# Fitting a minibinder to a DUF4878 domain-containing protein

This site on a DUF4878 domain-containing protein mixes oily and aromatic side chains with polar groups and charges of both signs. A binder has to cover the nonpolar surface without stranding polar atoms away from water, and its own side chains must fit the space left between the two proteins.

Target sequence: MKKQLLFTTLLFITFFSFSQSAPKESAELFFKEFKEKGSSTAIDNLYKPNKWISKNSDAIIQLKSQIAGLNEDFVGKLYGHELMFEKKLADSYILLSYMVKYDRQPIRFTFQFYKPNDEWVIYSFKYDGNIDEEVEESAKLYNFRL

Starting minibinder, 81 residues: SELADRVRARQREAPRYQPYINAFDGLLGRAGGEEPFDPDDPYEVDLLARMVEAMARSPGGEDDPDVQRLLAEARELRRRQ

Co-folded model of the target and the binder:
């Protein structure tokens, strides 16, 4: 067996270990609750494991007030979501960037999870309409790899 | 810039319009007023027009002559893009 094949195989194993990670499961549960129970309930349940972020904080209250405006008149009907980008920092921090597919426009939902000990906890959730930023950054990286 | 300032001024006078400000700011990824409106960005102009359209269709907005004037101006600005 060639040494190059052994080194290549070892290099790629780690990425498959995270396909069923708690962060992606938490994001999928959020999207289910967002559609079925509304944005306020989905945000409360997303942040519940984080004892340091109160649902009564100004930041959470403002997020709920803003995201409630993602109604059919403003963005169209909700069809689904797709993971666009995943970035890990060591084994303890992960960013998940999703395209949320509304009929009128795509919306970016960004989750950041942190594992201070044994359990993943939401660190930050944000949304915006800035999908073009993802495309522009992706195009830059692609050009460097060619 | 002047149009966006007048829309926000109308929204401050009538709290029933606050949900539309919140939606607008959320889509721009901003805490309200952190970055000034860019009238040369077609996305920001379209979003402003969509916000004023929603205000105009809301209860009380259909009969609000200030909102109706803002609506006509926002649609014209979007047309120029």
């Amino acid at each position: 067996m060639k040494k190059q094949l052994l080194f290549t195989t070892l290099l790629f194993i780690t990425f498959f270990s995270f396909s069923q990670s708690a962060p992606k499961e938490s994001a999928e549960l959020f999207f289910k609750e967002f559609k079925e129970k509304g944005s306020s309930t989905a945000i409360d349940n997303l942040y519940k494991p984080n004892k340091w972020i109160s649902k009564n904080s100004d930041a959470i209250i403002q997020l709920k007030s803003q995201i409630a405006g993602l109604n059919e008149d403003f963005v169209g009907k909700l069809y689904g979501h797709e993971l666009m980008f995943e970035k890990k920092l060591a084994d303890s921090y992960i960013l998940l960037s999703y395209m949320v597919k509304y009929d009128r426009q795509p919306i970016r939902f960004t989750f950041q999870f942190y594992k201070p000990n044994d359990e993943w906890v939401i660190y930050s959730f944000k949304y915006d309409g800035n999908i073009d930023e993802e495309v522009e950054e992706s195009a830059k990286l692609y050009n460097f790899r060619l | 810039s002047e149009l966006a300032d007048r829309v926000r001024a109308r929204q401050r006078e009538a709290p029933r319009y606050q949900p539309y400000i919140n939606a607008f700011d959320g889509l721009l990824g901003r805490a309200g007023g952190e970055e000034p409106f860019d009238p040369d960005d077609p996305y920001e102009v379209d979003l402003l027009a969509r916000m004023v359209e929603a205000m105009a269709r809301s209860p009380g907005g259909e009969d609000d002559p200030d909102v109706q004037r803002l609506l006509a101006e926002a649609r014209e600005l979007r047309r120029r893009q």

All structures and binding effects described here are computed predictions, not laboratory measurements. Each variant is made from the best design so far, the incumbent, and compared with it.

## 1. R50D

Model output for R50D: greatly improved binding to the target. The starting design has no reliable placement, whereas the variant settles with D50, on binder helix 3, against target F74 and R104, forming a salt bridge to the latter. The swap plausibly replaces repulsion between arginines with attraction between opposite charges. This variant becomes the incumbent.

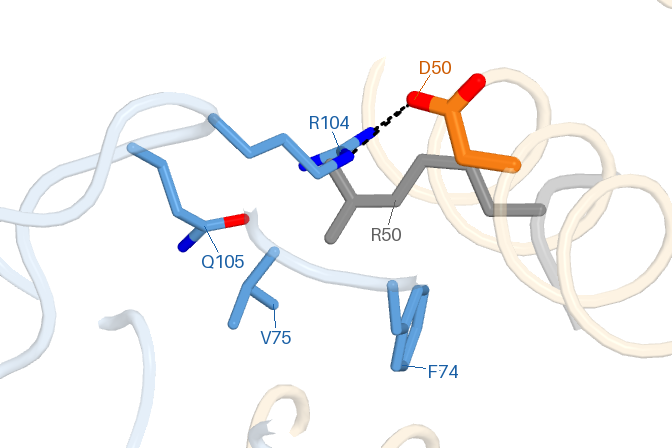
R50D near target F74, V75, R104 and Q105, with the old side chain gray, the new one orange and target residues blue. In every panel, a dashed line is a polar contact in that particular model; the text follows the consensus of the predictions, so the two can differ.

## 2. A31Y and R57E

On this prediction, A31Y with R57E would make binding much weaker. In the incumbent, loop residue A31 grazes target Q62, and R57 hydrogen-bonds to the backbone of target D73. The variant cannot be placed reliably. Glutamate cannot donate that bond and may repel D73, but the bulky tyrosine could also be responsible. Neither swap is kept.

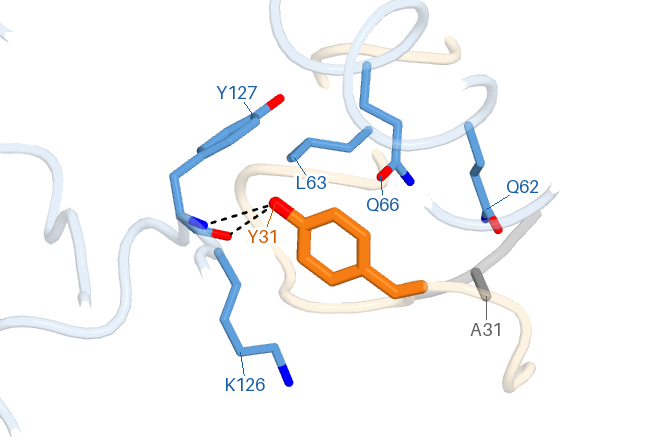
A31Y near target Q62, Q66 and Y127.

## 3. F24V

Predicted consequence of F24V: greatly weakened binding. Both side chains contact target F74 from binder helix 2, and binder N22 gains a hydrogen bond to target S65. A small, branched valine probably cannot cover F74 as another aromatic ring can. F24 stays.

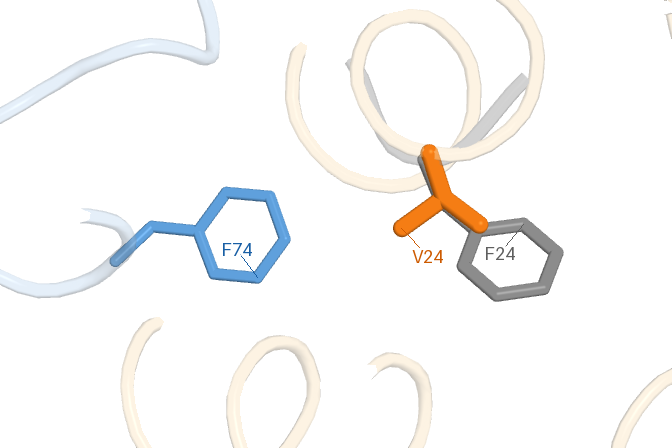
F24V beside target F74.

## 4. D50E

D50E, when compared with the incumbent, produces much looser binding in the model. D50 lies against target F74 and pairs with target R104, while E50 leaves the binder without a dependable placement. The charge is unchanged, so the extra methylene likely spoils the fit. D50 is retained.

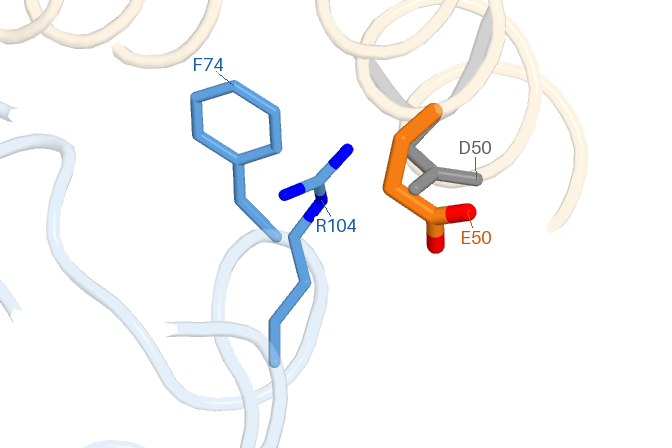
D50E beside target F74 and R104.

## 5. M51V

Applied to this binder, M51V is predicted to be detrimental to binding. Either residue touches target F74 from helix 3, and binder N22 gains a hydrogen bond to target S65, so the contacts reveal no obvious loss. Valine branches close to the backbone, which may suit this helix poorly. The swap is dropped.

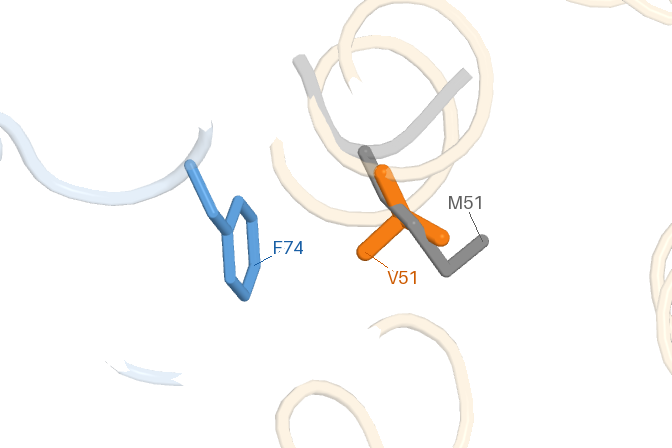
M51V beside target F74.

## 6. L27I and M51A

With L27I and M51A, the modelled complex seems more tightly bound. On helix 2, I27 keeps leucine's contacts with target L70, F74 and I107 and its backbone-to-backbone hydrogen bond with target G129, but loses contact with target Y127. Binder A51 still touches F74. The pair may let the helices sit more comfortably around that ring, though neither swap can be credited alone. Both are carried forward.

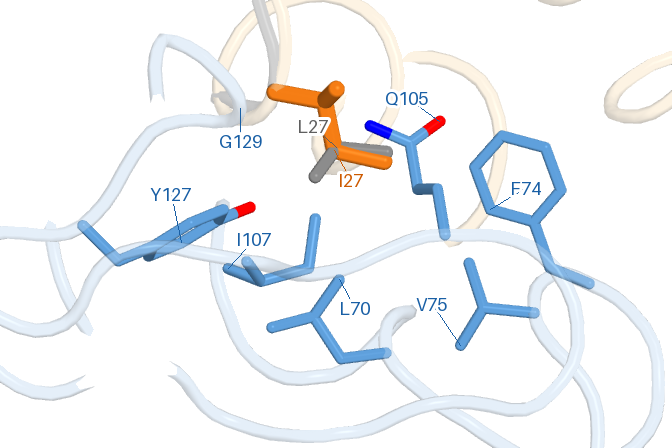
L27I among target L70, F74, I107, Y127 and G129.

## 7. N22F

Model output for N22F: severely impaired binding. N22, on helix 2, rests against target S65 and Q66 and hydrogen-bonds to the S65 backbone. With phenylalanine, no convincing complex emerges. A large, rigid ring may be hard to accommodate against this polar stretch of helix, and N22 stays.

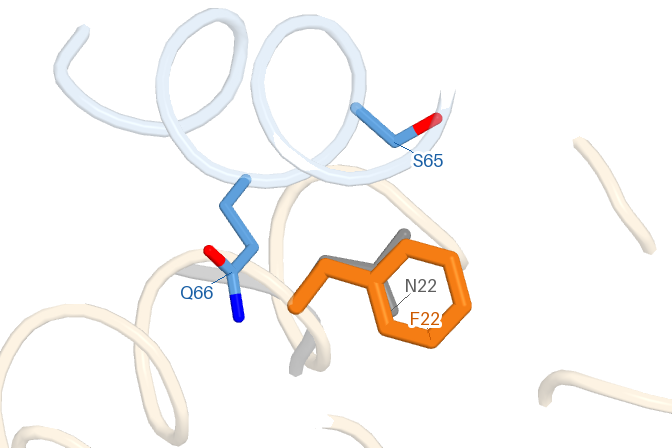
N22F beside target S65 and Q66.

## 8. Q11A

On this prediction, Q11A would make binding stronger. Position 11 lies on binder helix 1, and neither residue makes lasting contact with the target, so the interface does not explain the gain. Alanine favors helices and might steady the binder's own fold. Q11A joins R50D, L27I and M51A in the incumbent.

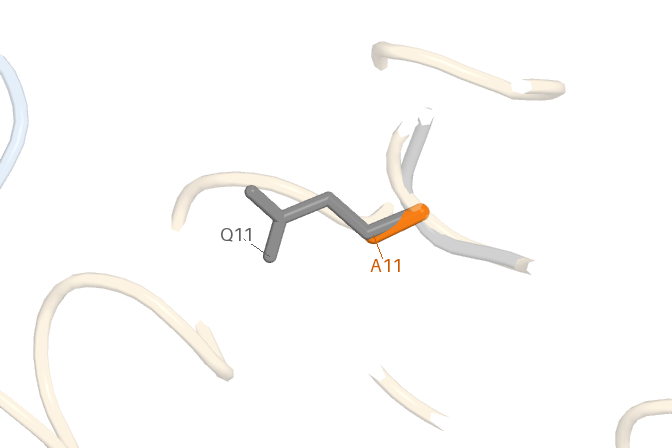
Q11A, with no target residue near enough to be drawn.

## 9. Y20K

Expected consequence of Y20K: greatly weakened binding. Y20, on helix 2, leans on target F74, whereas lysine forms a salt bridge with target D73. Binder R57 also gains a salt bridge to D73, but binder A54 loses contact with it, and binder N22 loses its bond to the target S65 backbone. The added charge pairing apparently cannot replace aromatic packing. Y20 stays.

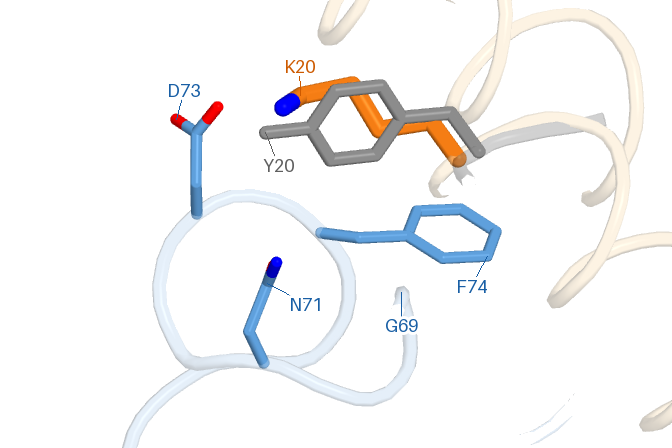
Y20K near target N71, D73 and F74.

## 10. A31E

A31E, when compared with the incumbent, produces roughly equivalent predicted binding. Alanine and glutamate alike only brush target Q62 and Q66 from a binder loop. The new charge probably remains in water, where it costs and contributes little. The incumbent is unchanged.

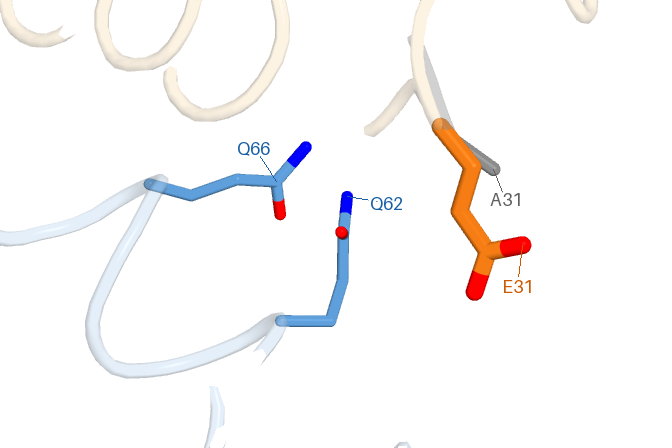
A31E near target Q62 and Q66.

## 11. G26M

Applied to this binder, G26M is predicted to be detrimental to binding. G26, on helix 2, skims target Q66, Y127 and D128, while methionine presses against Q66 and Y127. However, binder N22 loses its packing and backbone bond with target S65, bonding to the serine side chain instead, and the backbone of binder R30 releases Q66. The added bulk may displace its neighbors. G26 stays.

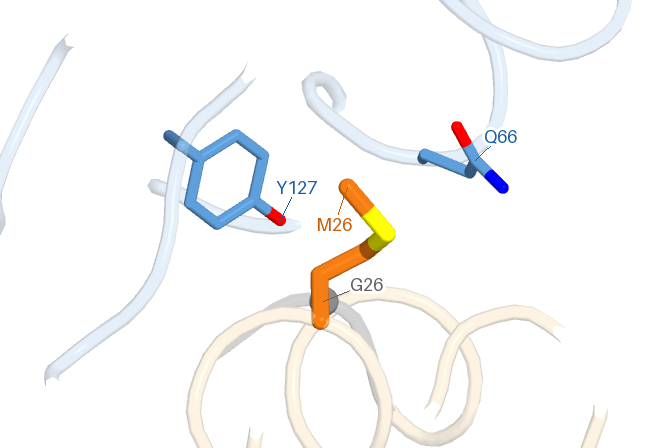
G26M beside target Q66 and Y127.

## 12. G32Y and D50Y

With G32Y and D50Y, the modelled complex seems far more loosely bound. Binder loop position 32 shifts its glancing contact from target Q66 to Q62. Y50 still touches target F74 and R104 but cannot form the salt bridge. Binder Y20 leaves F74, binder N22 loses its bond to the target S65 backbone, and the binder D46 backbone releases R104. The missing charge is a likely cause, although G32Y may contribute. Both swaps are dropped.

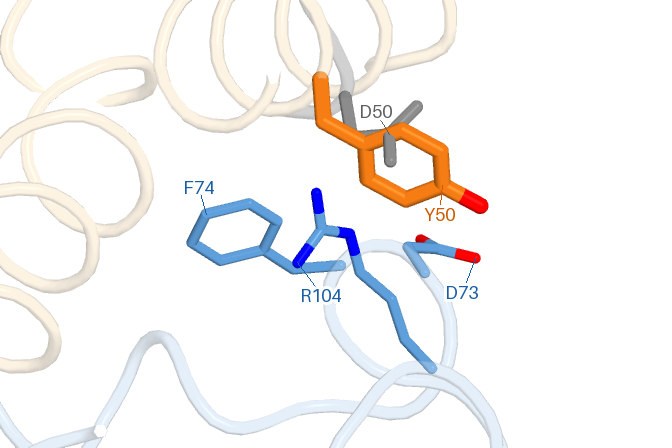
D50Y near target D73, F74 and R104.

## 13. L47A

Model output for L47A: severely impaired binding. From helix 3, leucine nestles against target F74 and R104, which alanine scarcely reaches. Binder Y20 also loses F74, and the hydrogen bond from binder N22 moves from the backbone of target S65 to its side chain. Trimming leucine probably leaves a gap in the hydrophobic packing. L47 is retained.

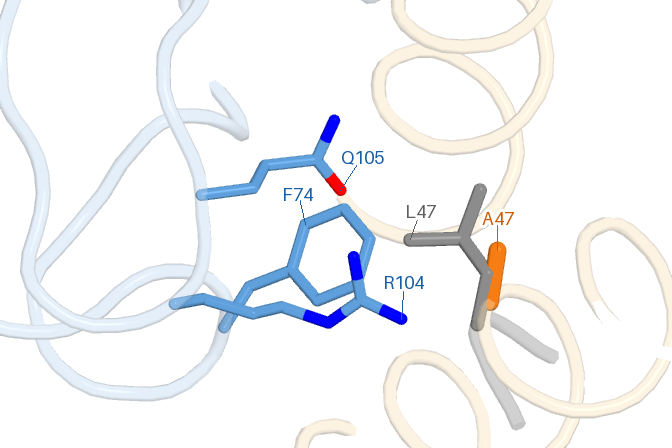
L47A near target F74, R104 and Q105.

## 14. N22L

On this prediction, N22L would make binding essentially no different. Leucine keeps the packing against target S65 and Q66 while giving up asparagine's hydrogen bond to the S65 backbone. That bond therefore seems dispensable, suggesting that the trouble with N22F lies in size or shape. The incumbent keeps N22.

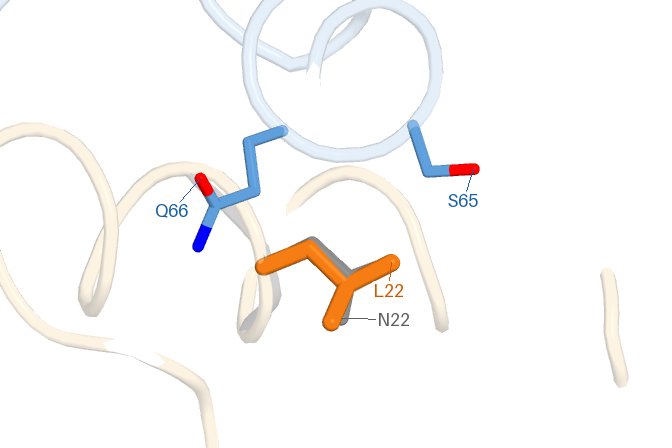
N22L beside target S65 and Q66.

## 15. A23I

Predicted consequence of A23I: greatly weakened binding. A23, on helix 2, tucks against target G69 and F74, and the isoleucine variant finds no reliable placement. Glycine's lack of a side chain lets a partner approach closely, probably leaving room for little more than a methyl group. A23 stays.

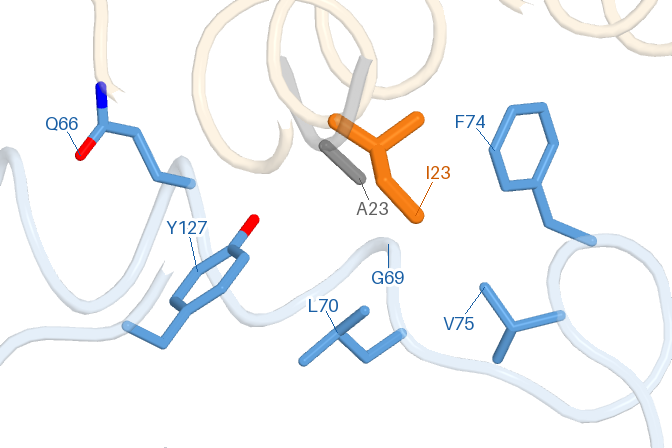
A23I among target G69, L70, F74 and Y127.

## 16. P19Y

P19Y, when compared with the incumbent, produces about equivalent binding in the model. P19, on helix 2, touches target A68, and tyrosine reaches target S65 as well. Binder Y20 gains packing and a hydrogen bond with target N71, while binder N22 trades its packing and backbone bond at S65 for a side-chain bond. Gains and losses may cancel, and the swap is not kept.

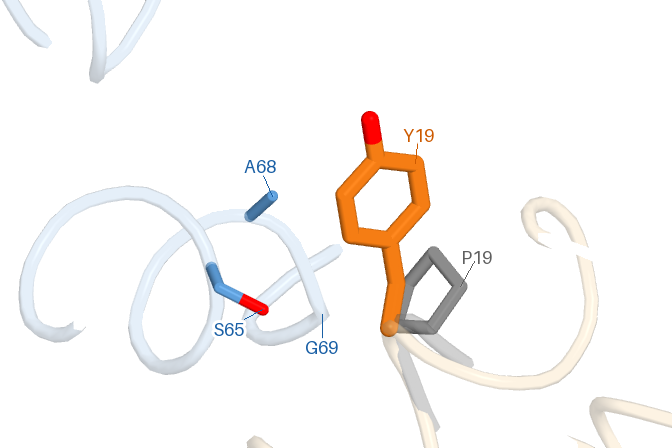
P19Y near target S65, A68 and G69.

## 17. A54Y

Applied to this binder, A54Y is predicted to be highly detrimental to binding. Both residues contact target D73 and F74 from helix 3, and tyrosine adds a hydrogen bond to the D73 backbone. Elsewhere, the binder D46 backbone releases target R104, and binder N22 exchanges its packing and backbone bond at target S65 for a side-chain bond. Such distant changes suggest that the ring shifts the whole binder. A54 stays.

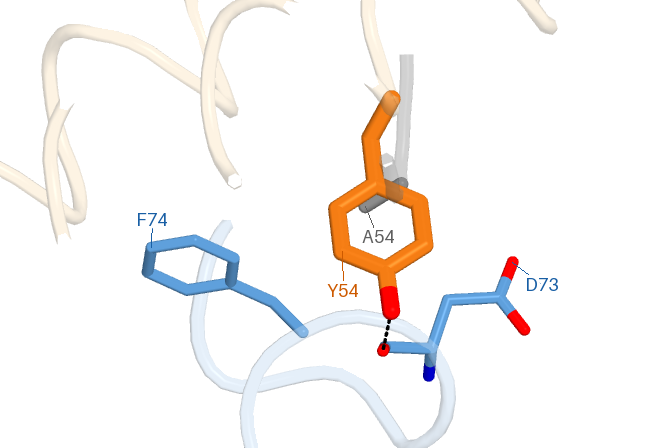
A54Y beside target D73 and F74.

## 18. A23N

With A23N, the modelled complex seems more loosely bound. Asparagine keeps alanine's contacts with target G69 and F74, reaches target L70, and hydrogen-bonds to the G69 backbone and target Y127. Yet binder I27 loses L70, and binder N22 again gives up its packing and backbone bond at target S65 for a side-chain bond. As with isoleucine, crowding is a plausible cause, perhaps partly offset by the new bonds. A23 is retained.

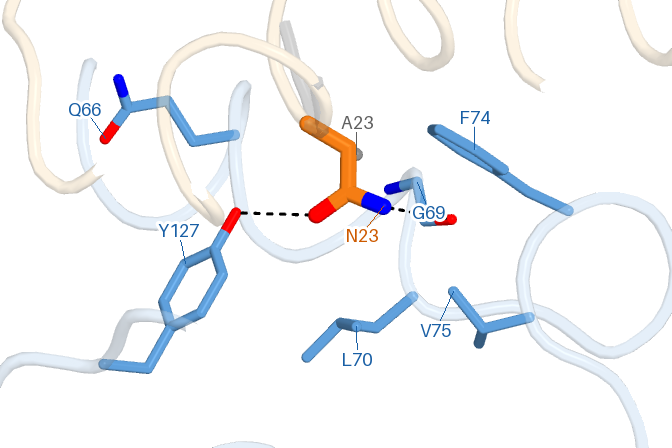
A23N among target G69, L70, F74 and Y127.

## 19. A31L and A51I

Model output for A31L with A51I: severely impaired binding. L31 grazes only target Q62, where alanine also brushes Q66, and I51 still touches target F74. Binder Y20 loses F74, binder A54 loses target D73, and binder N22 moves its bond from the backbone to the side chain of target S65. Given the tolerance of A31E and the cost of M51V, branching at position 51 is the likelier cause, but this variant cannot separate the swaps. Neither is kept.

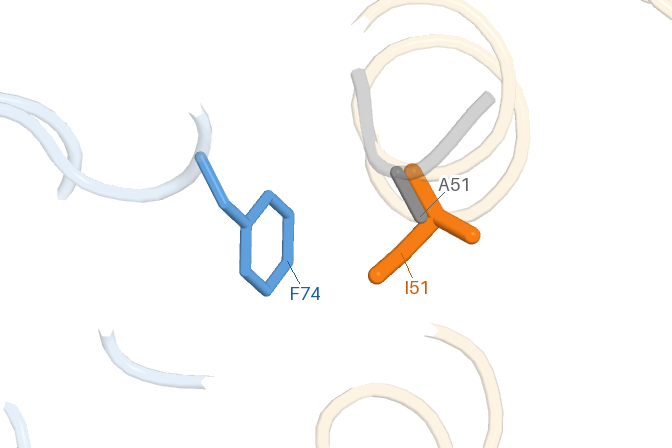
A51I beside target F74.

## The resulting design

The best design overall is variant 8, carrying Q11A, L27I, R50D and M51A. It is predicted to bind far better than the starting design, and its interface is modelled with confidence.

Final sequence: SELADRVRARAREAPRYQPYINAFDGILGRAGGEEPFDPDDPYEVDLLADAVEAMARSPGGEDDPDVQRLLAEARELRRRQ

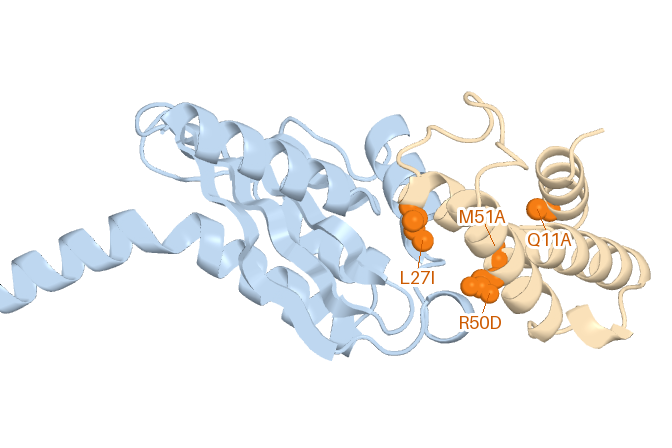
The final complex, with the target pale blue, the binder pale orange and side chains that differ from the start shown as orange spheres.

## What this target wants from a binder

The predictions favor a close hydrophobic fit around target F74, built from binder helices 2 and 3. Aromatic side chains suit binder positions 20 and 24, and leucine suits 47. Binder I27 extends the packing to target L70 and I107 while its backbone bonds to target G129. Alanine is favored at binder positions 23, 54 and 51, although the benefit of A51 appears only together with I27.

Beside this patch, the predictions favor a short acidic side chain, binder D50, facing target R104. Binder D46 also pairs with that arginine. Hydrogen bonds run from binder Y43 to target Q105, from binder R57 to the target D73 backbone, and from the binder R30 backbone to target Q66, though their individual worth is untested.

The binder's margins appear more forgiving, accepting tyrosine at 19, leucine at 22 or glutamate at 31 without clear gain. Away from the interface, alanine is favored at 11.

The predictions disfavor arginine or glutamate at binder position 50, added bulk at 23, 26 or 54, phenylalanine at 22, and probably branching near the backbone at 51. They also disfavor shrinking F24 or L47, or trading the Y20 ring for a charge. At this site, a new hydrogen bond or salt bridge is not expected to make up for disturbed packing.